Minibinder variants against an ACB domain-containing protein

The target is a eukaryotic ACB domain-containing protein.

Target sequence: MSAADFEAAVAYVRSLPKDGPVQLDNAAKLQFYSLYKQATEGDVTGSQPWAVQVEARAKWDAWNSCKGMKSEDAKAAYVQRLIEVTSQKGHPWNPA

Starting binder sequence: SSEEEEAFEIRILAEKYGVKDLNDAAFILQFFRNFARKFKAAGGTEAKLDEILPKVLAKAKKDAKKNEKKRKKQ

Predicted structure:
């Protein structure tokens, strides 16, 4: 996977129409978030949010689950997951 | 939007704590926000909150069920 492939995948996810044919469930949204953070910022930083801060805690926990993954592996996982999800939904996206 | 962000957080809460009714989950989310504000203002710590979370959740679920019954009678 090239760095350009990762950047293209990120742009595609960010540009997904709210009312379009490709809809991400919450688990997929958290997975893309965690892989992006791991790829671009490395291991999780900051303290685990309070348990009652439900969204912030879920995001932090998802990022923490990627701890130790190398940046290039996180980028590859991001691209591969997007290929899988879009193919499953009948609207495939692939790197150029 | 804030509506999509709120819906995301409600669904995350529902999944994490096994809450099937999304209106109950929304109620519990508001309960958590109110509780956290008061608990933090009173000098509560994250460690103490984590310790008592099962009781906080149980109370939130009980209140959500009371609210659900009121909604269904209207």
């Amino acid at each position: 996977m090239s760095a350009a492939d990762f950047e293209a995948a990120v742009a595609y996810v960010r540009s997904l129409p709210k009312d379009g044919p490709v809809q991400l469930d919450n688990a997929a949204k958290l997975q893309f978030y965690s892989l992006y953070k791991q790829a671009t910022e490395g291991d999780v930083t900051g303290s685990q949010p309070w348990a009652v801060q439900v969204e912030a805690r879920a995001k932090w926990d998802a990022w923490n689950s990627c701890k130790g993954m190398k940046s290039e592996d996180a980028k590859a996982a991001y691209v591969q997951r997007l290929i899988e999800v879009t193919s499953q939904k009948g609207h495939p996206w692939n790197p150029a | 939007s804030s509506e999509e962000e709120e819906a995301f957080e409600i669904r995350i809460l529902a999944e994490k704590y096994g809450v099937k009714d999304l209106n109950d989950a929304a109620f519990i989310l508001q309960f958590f926000r109110n509780f956290a504000r008061k608990f933090k203002a009173a000098g509560g710590t994250e460690a103490k909150l984590d310790e008592i979370l099962p009781k906080v959740l149980a109370k939130a679920k009980k209140d959500a069920k009371k609210n659900e019954k009121k909604r269904k009678k209207q």

Every structure and binding outcome here is computed, and none has been measured.

Round 1 gives the binder tyrosine in place of Glu4 and isoleucine in place of Glu46. Predicted affinity falls sharply. In the starting design, Glu4 on helix 1 forms a salt bridge with target Lys18, while Glu46 on helix 3 lies against target Trp50 and pairs with target Arg57. Neither replacement carries a charge, but the variant has no reliable bound structure, and the two effects cannot be separated. The starting design remains the running best.

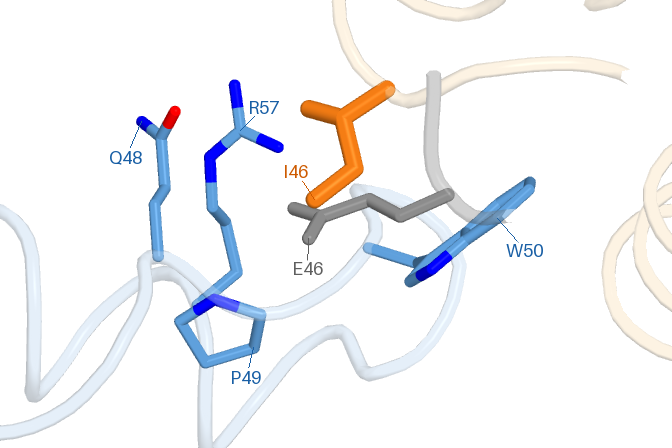
Isoleucine (orange) in place of binder Glu46 (gray), with target Gln48, Pro49, Trp50 and Arg57 in blue. In every panel, a dashed line is a polar contact in that particular model; the text goes by what most predictions agree on, which may be fewer bonds.

Round 2 puts phenylalanine in place of both Leu49 and Leu53 on binder helix 3. The pair is predicted to be very damaging. Leu49 ordinarily rests on target Trp50 and Val52, and Leu53 on target Ala51, all in one loop. Two rigid rings may be more than this space can take together, although the variant's placement is too uncertain to show a clash. It is set aside.

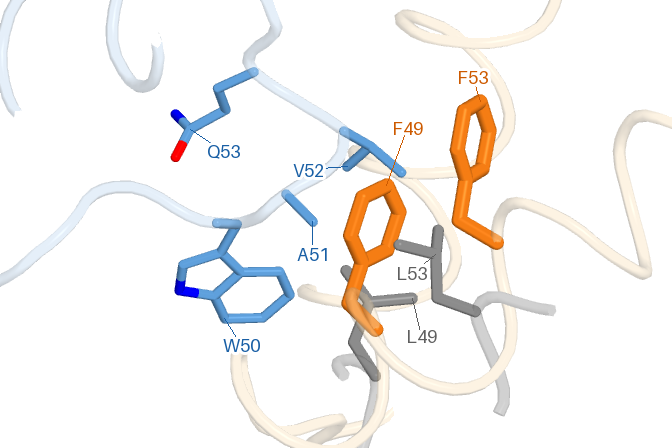
Phenylalanine in place of binder Leu49 and Leu53, overlaid on the earlier pose beside target Trp50, Ala51, Val52 and Gln53.

Round 3 tries valine in place of Glu9 on binder helix 1, which is expected to reduce affinity greatly. Glu9 lies against target Val54 and Glu55 and hydrogen-bonds to their backbone, despite the nearby negative charge of Glu55. A valine side chain cannot make such bonds, which probably explains why no convincing complex emerges. Glu9 stays.

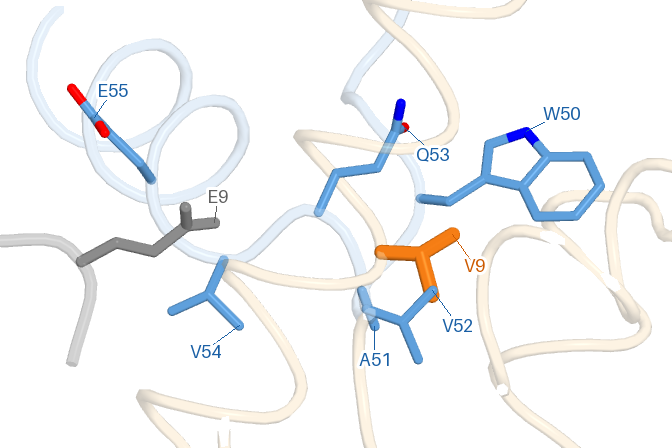
Valine in place of binder Glu9, overlaid on the earlier pose with target residues Trp50 through Glu55.

In round 4 the binder takes tyrosine in place of Phe8 and glutamate in place of Lys40. Predicted affinity is lower. Phe8, on helix 1, sits among target Asn26, Lys29, Leu30 and Glu55, and tyrosine keeps these neighbours except Leu30. On helix 2, glutamate touches target Trp50 as the lysine did. The added hydroxyl may shift the ring away from a nonpolar contact, but the charge reversal could also contribute. Neither mutation is kept.

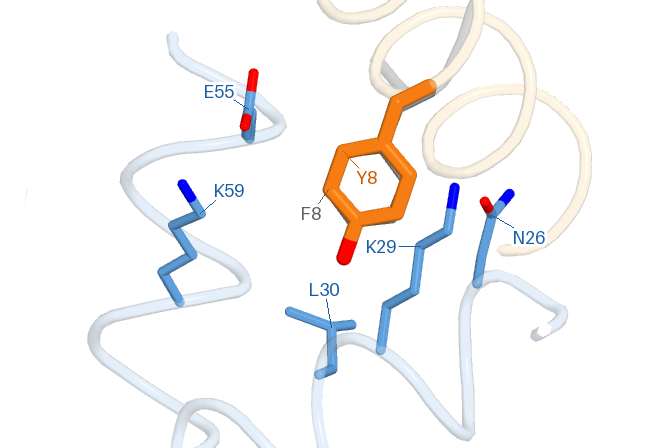
Tyrosine in place of binder Phe8, among target Asn26, Lys29, Leu30, Glu55 and Lys59.

Round 5 combines glutamine in place of Asn34 with methionine in place of Lys40, both on binder helix 2. Together they are predicted to be harmful. Position 34 has no lasting contact with the target in either form, and methionine still meets target Trp50. The differences appear elsewhere: binder Phe39 leaves Trp50, binder Glu46 loses its salt bridge to target Arg57, and binder Asp50 gains a hydrogen bond to the backbone of target Ala51. This suggests a less favorable fit around the target loop, without identifying the mutation responsible. The running best is unchanged.

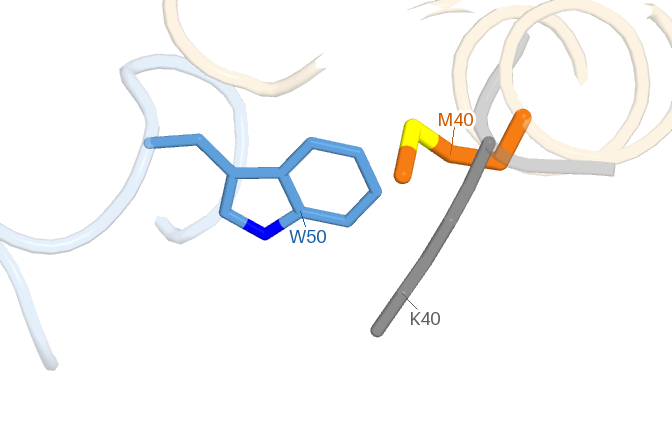
Methionine in place of binder Lys40, next to target Trp50.

Round 6 places methionine in place of Ile12 on binder helix 1, and predicted affinity falls. Isoleucine touches target Asn26, Val54 and Ala58, whereas methionine reaches target Leu30 and Glu55. At the same time, binder Phe8 loses its own contact with Leu30. The longer, more flexible chain may be disturbing the neighbouring ring's fit, and it is not carried forward.

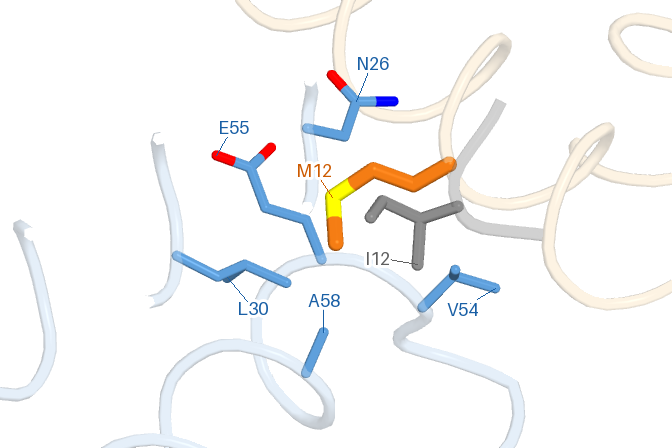
Methionine in place of binder Ile12, with target Asn26, Leu30, Val54, Glu55 and Ala58.

Round 7 tests methionine in place of binder Glu9. This is predicted to be severely harmful. The variant cannot be placed on the target with any certainty. Methionine has roughly the reach of glutamate and removes the like charge beside target Glu55, yet it fares badly, as valine did. The likely requirement is therefore the carboxylate, with its hydrogen bonds to the backbone of target Val54 and Glu55. Glutamate is retained.

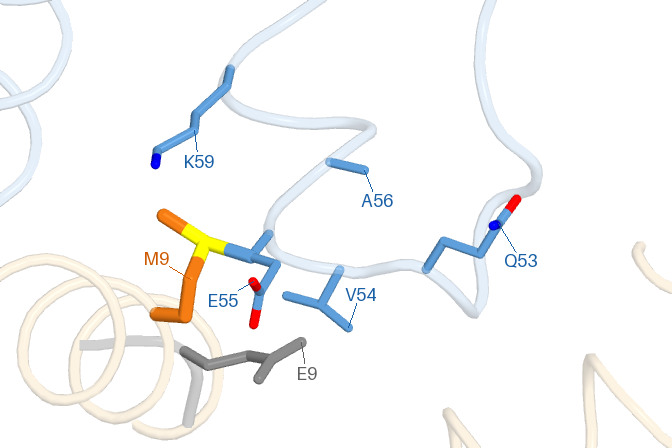
Methionine in place of binder Glu9, near target Gln53, Val54, Glu55, Ala56 and Lys59.

Round 8 introduces leucine in place of Thr45 and tyrosine in place of Glu46 in the binder. Predicted affinity is far lower. Thr45, in the loop before helix 3, only grazes target Trp50, while Glu46 contacts both that ring and target Arg57. Larger side chains could crowd this corner, but there is no dependable complex in which to check either one. Both are dropped.

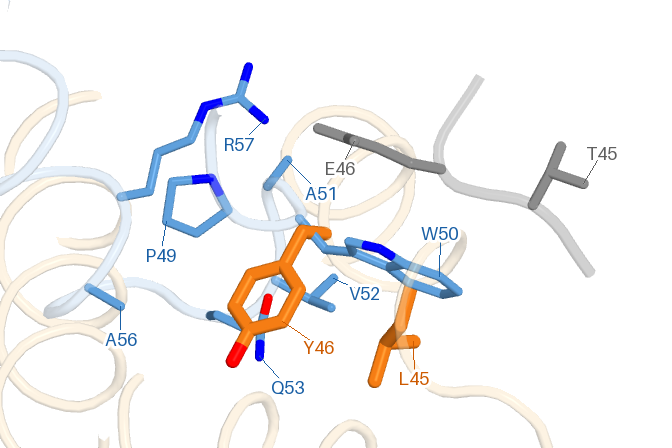
Leucine in place of binder Thr45 and tyrosine in place of Glu46, overlaid on the earlier pose near target Pro49, Trp50, Ala51 and Arg57.

Round 9, with tryptophan in place of binder Ile12, is expected to reduce affinity steeply. Isoleucine fits between target Asn26 on one helix and target Val54 and Ala58 on another. An indole ring is plausibly too large for that gap, and the prediction settles on no clear binding mode. The starting design continues as the running best.

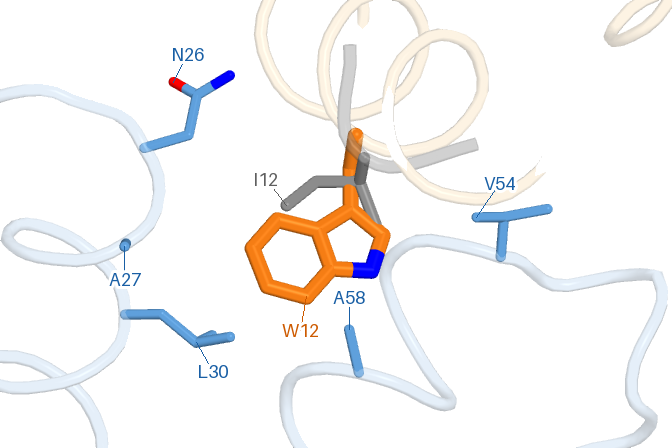
Tryptophan in place of binder Ile12, with target Asn26, Ala27, Leu30, Val54 and Ala58.

Round 10 gives the binder threonine in place of Phe8 and valine in place of Thr45. The combination is predicted to be highly damaging, and its bound arrangement is unresolved. Threonine is too short to cover the surface that Phe8 spans across target Asn26, Lys29, Leu30 and Glu55. That loss seems a likelier cause than a similarly sized replacement at the fringe of target Trp50, though neither is tested alone. The variant is discarded.

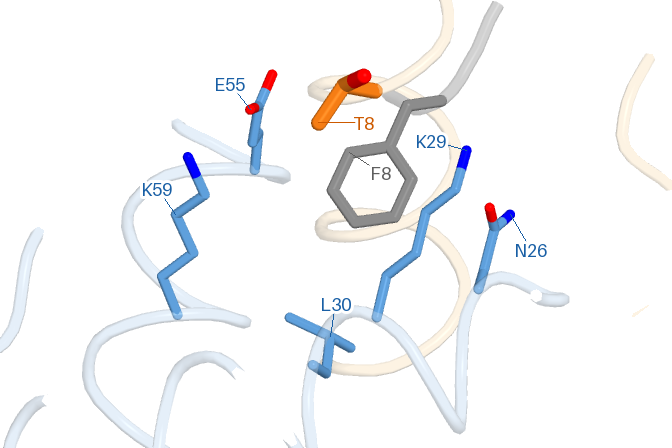
Threonine in place of binder Phe8, overlaid on the earlier pose among target Asn26, Lys29, Leu30, Glu55 and Lys59.

Round 11 tries serine in place of binder Glu46. Predicted affinity rises sharply. Serine still touches target Trp50 but gives up the salt bridge to target Arg57, so the contacts alone do not explain the gain. A small polar residue may sit more comfortably against the tryptophan, and binder Asp50 already supplies Arg57 with a charged partner. This variant becomes the running best.

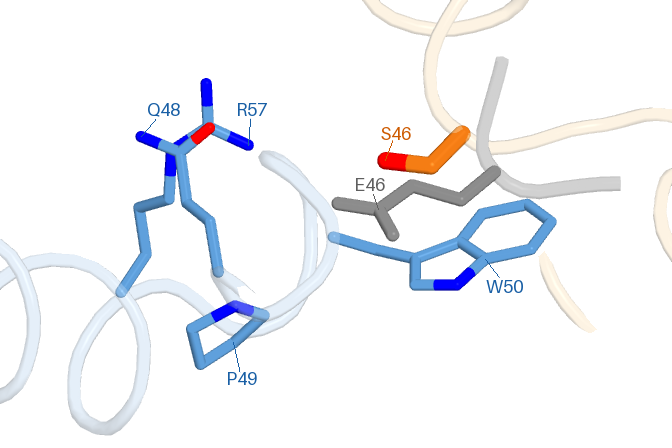
Serine in place of binder Glu46, beside target Gln48, Pro49, Trp50 and Arg57.

Round 12 adds leucine in place of Ile12 and glycine in place of Ala36 to that binder. The pair is predicted to be advantageous. In the running best, Ile12 touches target Asn26, Leu30, Val54 and Ala58, while leucine meets target Asn26 and Glu55. Position 36, on helix 2, only brushes target Val52 before and after. These contacts offer no obvious explanation. Leucine keeps isoleucine's size and generally suits a helix better, but the glycine could matter too. Both join Ser46 in the running best.

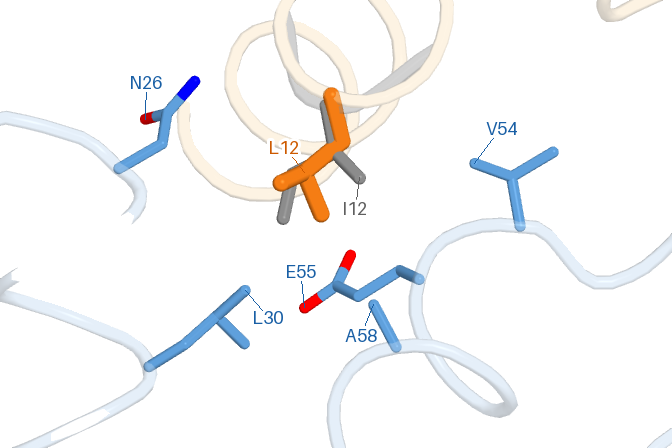
Leucine in place of binder Ile12, with target Asn26, Leu30, Val54, Glu55 and Ala58.

In round 13 the binder receives serine in place of Arg11 and phenylalanine in place of Leu53, which together are expected to enhance affinity. Arg11, on helix 1, holds a positive charge close to target Lys29. Serine removes it and hydrogen-bonds to target Asn26 through both its side chain and its backbone. Phenylalanine keeps the contact with target Ala51 and extends to target Val52, and binder Leu12 picks up target Leu30. Either mutation could account for the gain, and both are carried forward. Since Phe53 is accommodated here, the loss in round 2 probably involves Phe49, alone or in combination with it.

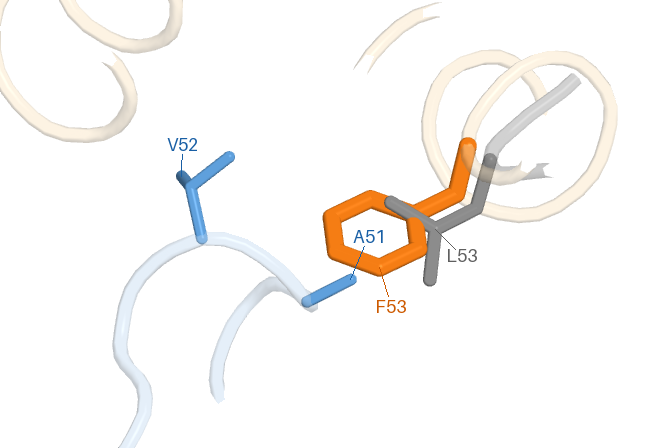
Phenylalanine in place of binder Leu53, next to target Ala51 and Val52.

Round 14 puts glutamate in place of Ala7 on binder helix 1. The mutation is predicted to be tolerated, leaving affinity about the same. Neither side chain makes a persistent contact with the target, which is consistent with the added charge mattering little. The running best keeps alanine.

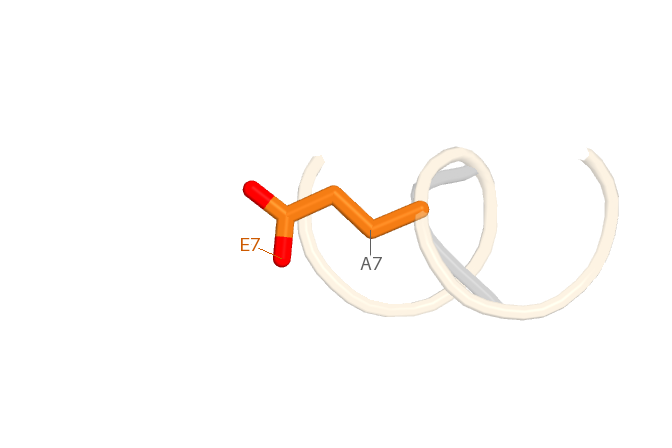
Glutamate in place of binder Ala7, with no target residue near enough to be drawn.

Round 15 tests glutamine in place of Phe8 with isoleucine in place of Ser46 in the binder. Predicted affinity falls a long way, and no trustworthy complex results. Glutamine removes the aromatic surface facing target Asn26, Lys29, Leu30 and Glu55, while isoleucine brings a branched, nonpolar group to the spot beside target Trp50. The first change recalls round 10 and the second round 1, so either or both may be responsible. Neither is adopted.

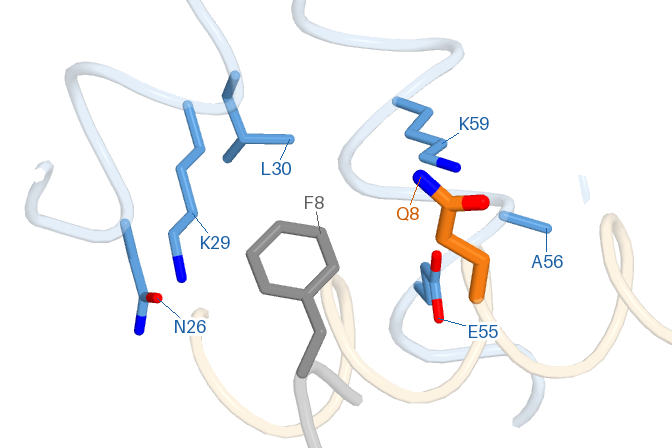
Glutamine in place of binder Phe8, overlaid on the earlier pose near target Asn26, Lys29, Leu30 and Glu55.

Round 16 gives the binder aspartate in place of Glu5 and valine in place of Phe53. These mutations are expected to reduce affinity. Glu5, on helix 1, only skims target Glu55, whereas aspartate brings its negative charge close to it. Valine loses the ring's contacts with target Ala51 and Val52 and finds no steady substitute. Repulsion and lost packing are both plausible costs, and the running best stands.

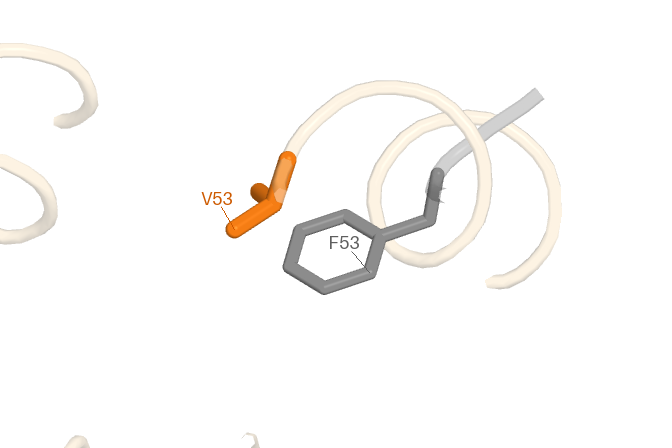
Valine in place of binder Phe53, with the old binder overlaid on the new pose and no target residue near enough to be drawn.

The best design overall is the one from round 13, with a confidently modelled interface and a predicted affinity far higher than that of the starting design. It carries serine in place of Arg11, leucine in place of Ile12, glycine in place of Ala36, serine in place of Glu46 and phenylalanine in place of Leu53.

Final binder sequence: SSEEEEAFEISLLAEKYGVKDLNDAAFILQFFRNFGRKFKAAGGTSAKLDEIFPKVLAKAKKDAKKNEKKRKKQ

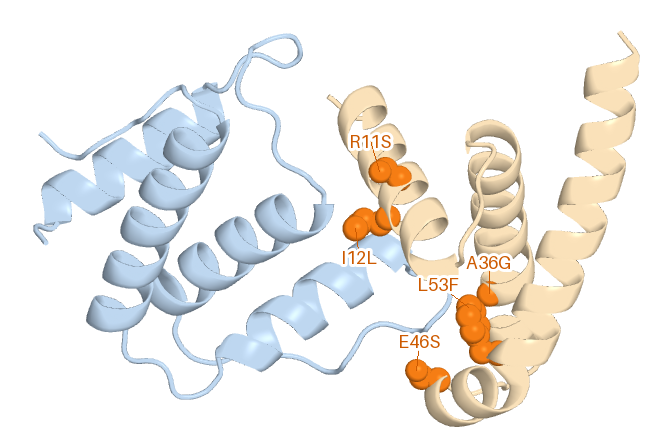
The whole final complex, with the target in pale blue, the binder in pale orange and the side chains that differ from the start as orange spheres.

The predictions favor a binder that covers both the target's helical surface and its loop from Trp50 to Val52. Against the helices, they favor phenylalanine at binder position 8, lying across target Asn26, Lys29, Leu30 and Glu55, and glutamate at position 9, bonding to the backbone of target Val54 and Glu55. Binder position 12 suits a medium, branched hydrophobic residue such as leucine or isoleucine. Around this core, the best model has binder Ser11 and Glu15 hydrogen-bonding to target Asn26, binder Glu4 pairing with target Lys18, and binder Leu13 and Phe32 covering target Val54.

At the loop, the clearest preference is for serine at binder position 46, even at the cost of a salt bridge. Binder Phe39, Lys40 and Leu49 join it around target Trp50, and binder Asp50 pairs with target Arg57. Binder Phe32, Leu49 and Phe53 meet target Val52, and position 53 appears to need a hydrophobic side chain long enough to reach the loop. The support for Ser11, Leu12, Gly36 and Phe53 comes only from paired mutations.

In the binder, the predictions argue most directly against nonpolar replacements for Glu9 and against methionine or tryptophan at position 12. With less certainty, because the mutations come in pairs, they also disfavor replacing Phe8 or Lys40, putting bulky residues at position 46 or a ring at position 49, and setting like charges beside target Lys29 or Glu55 without hydrogen bonds to compensate.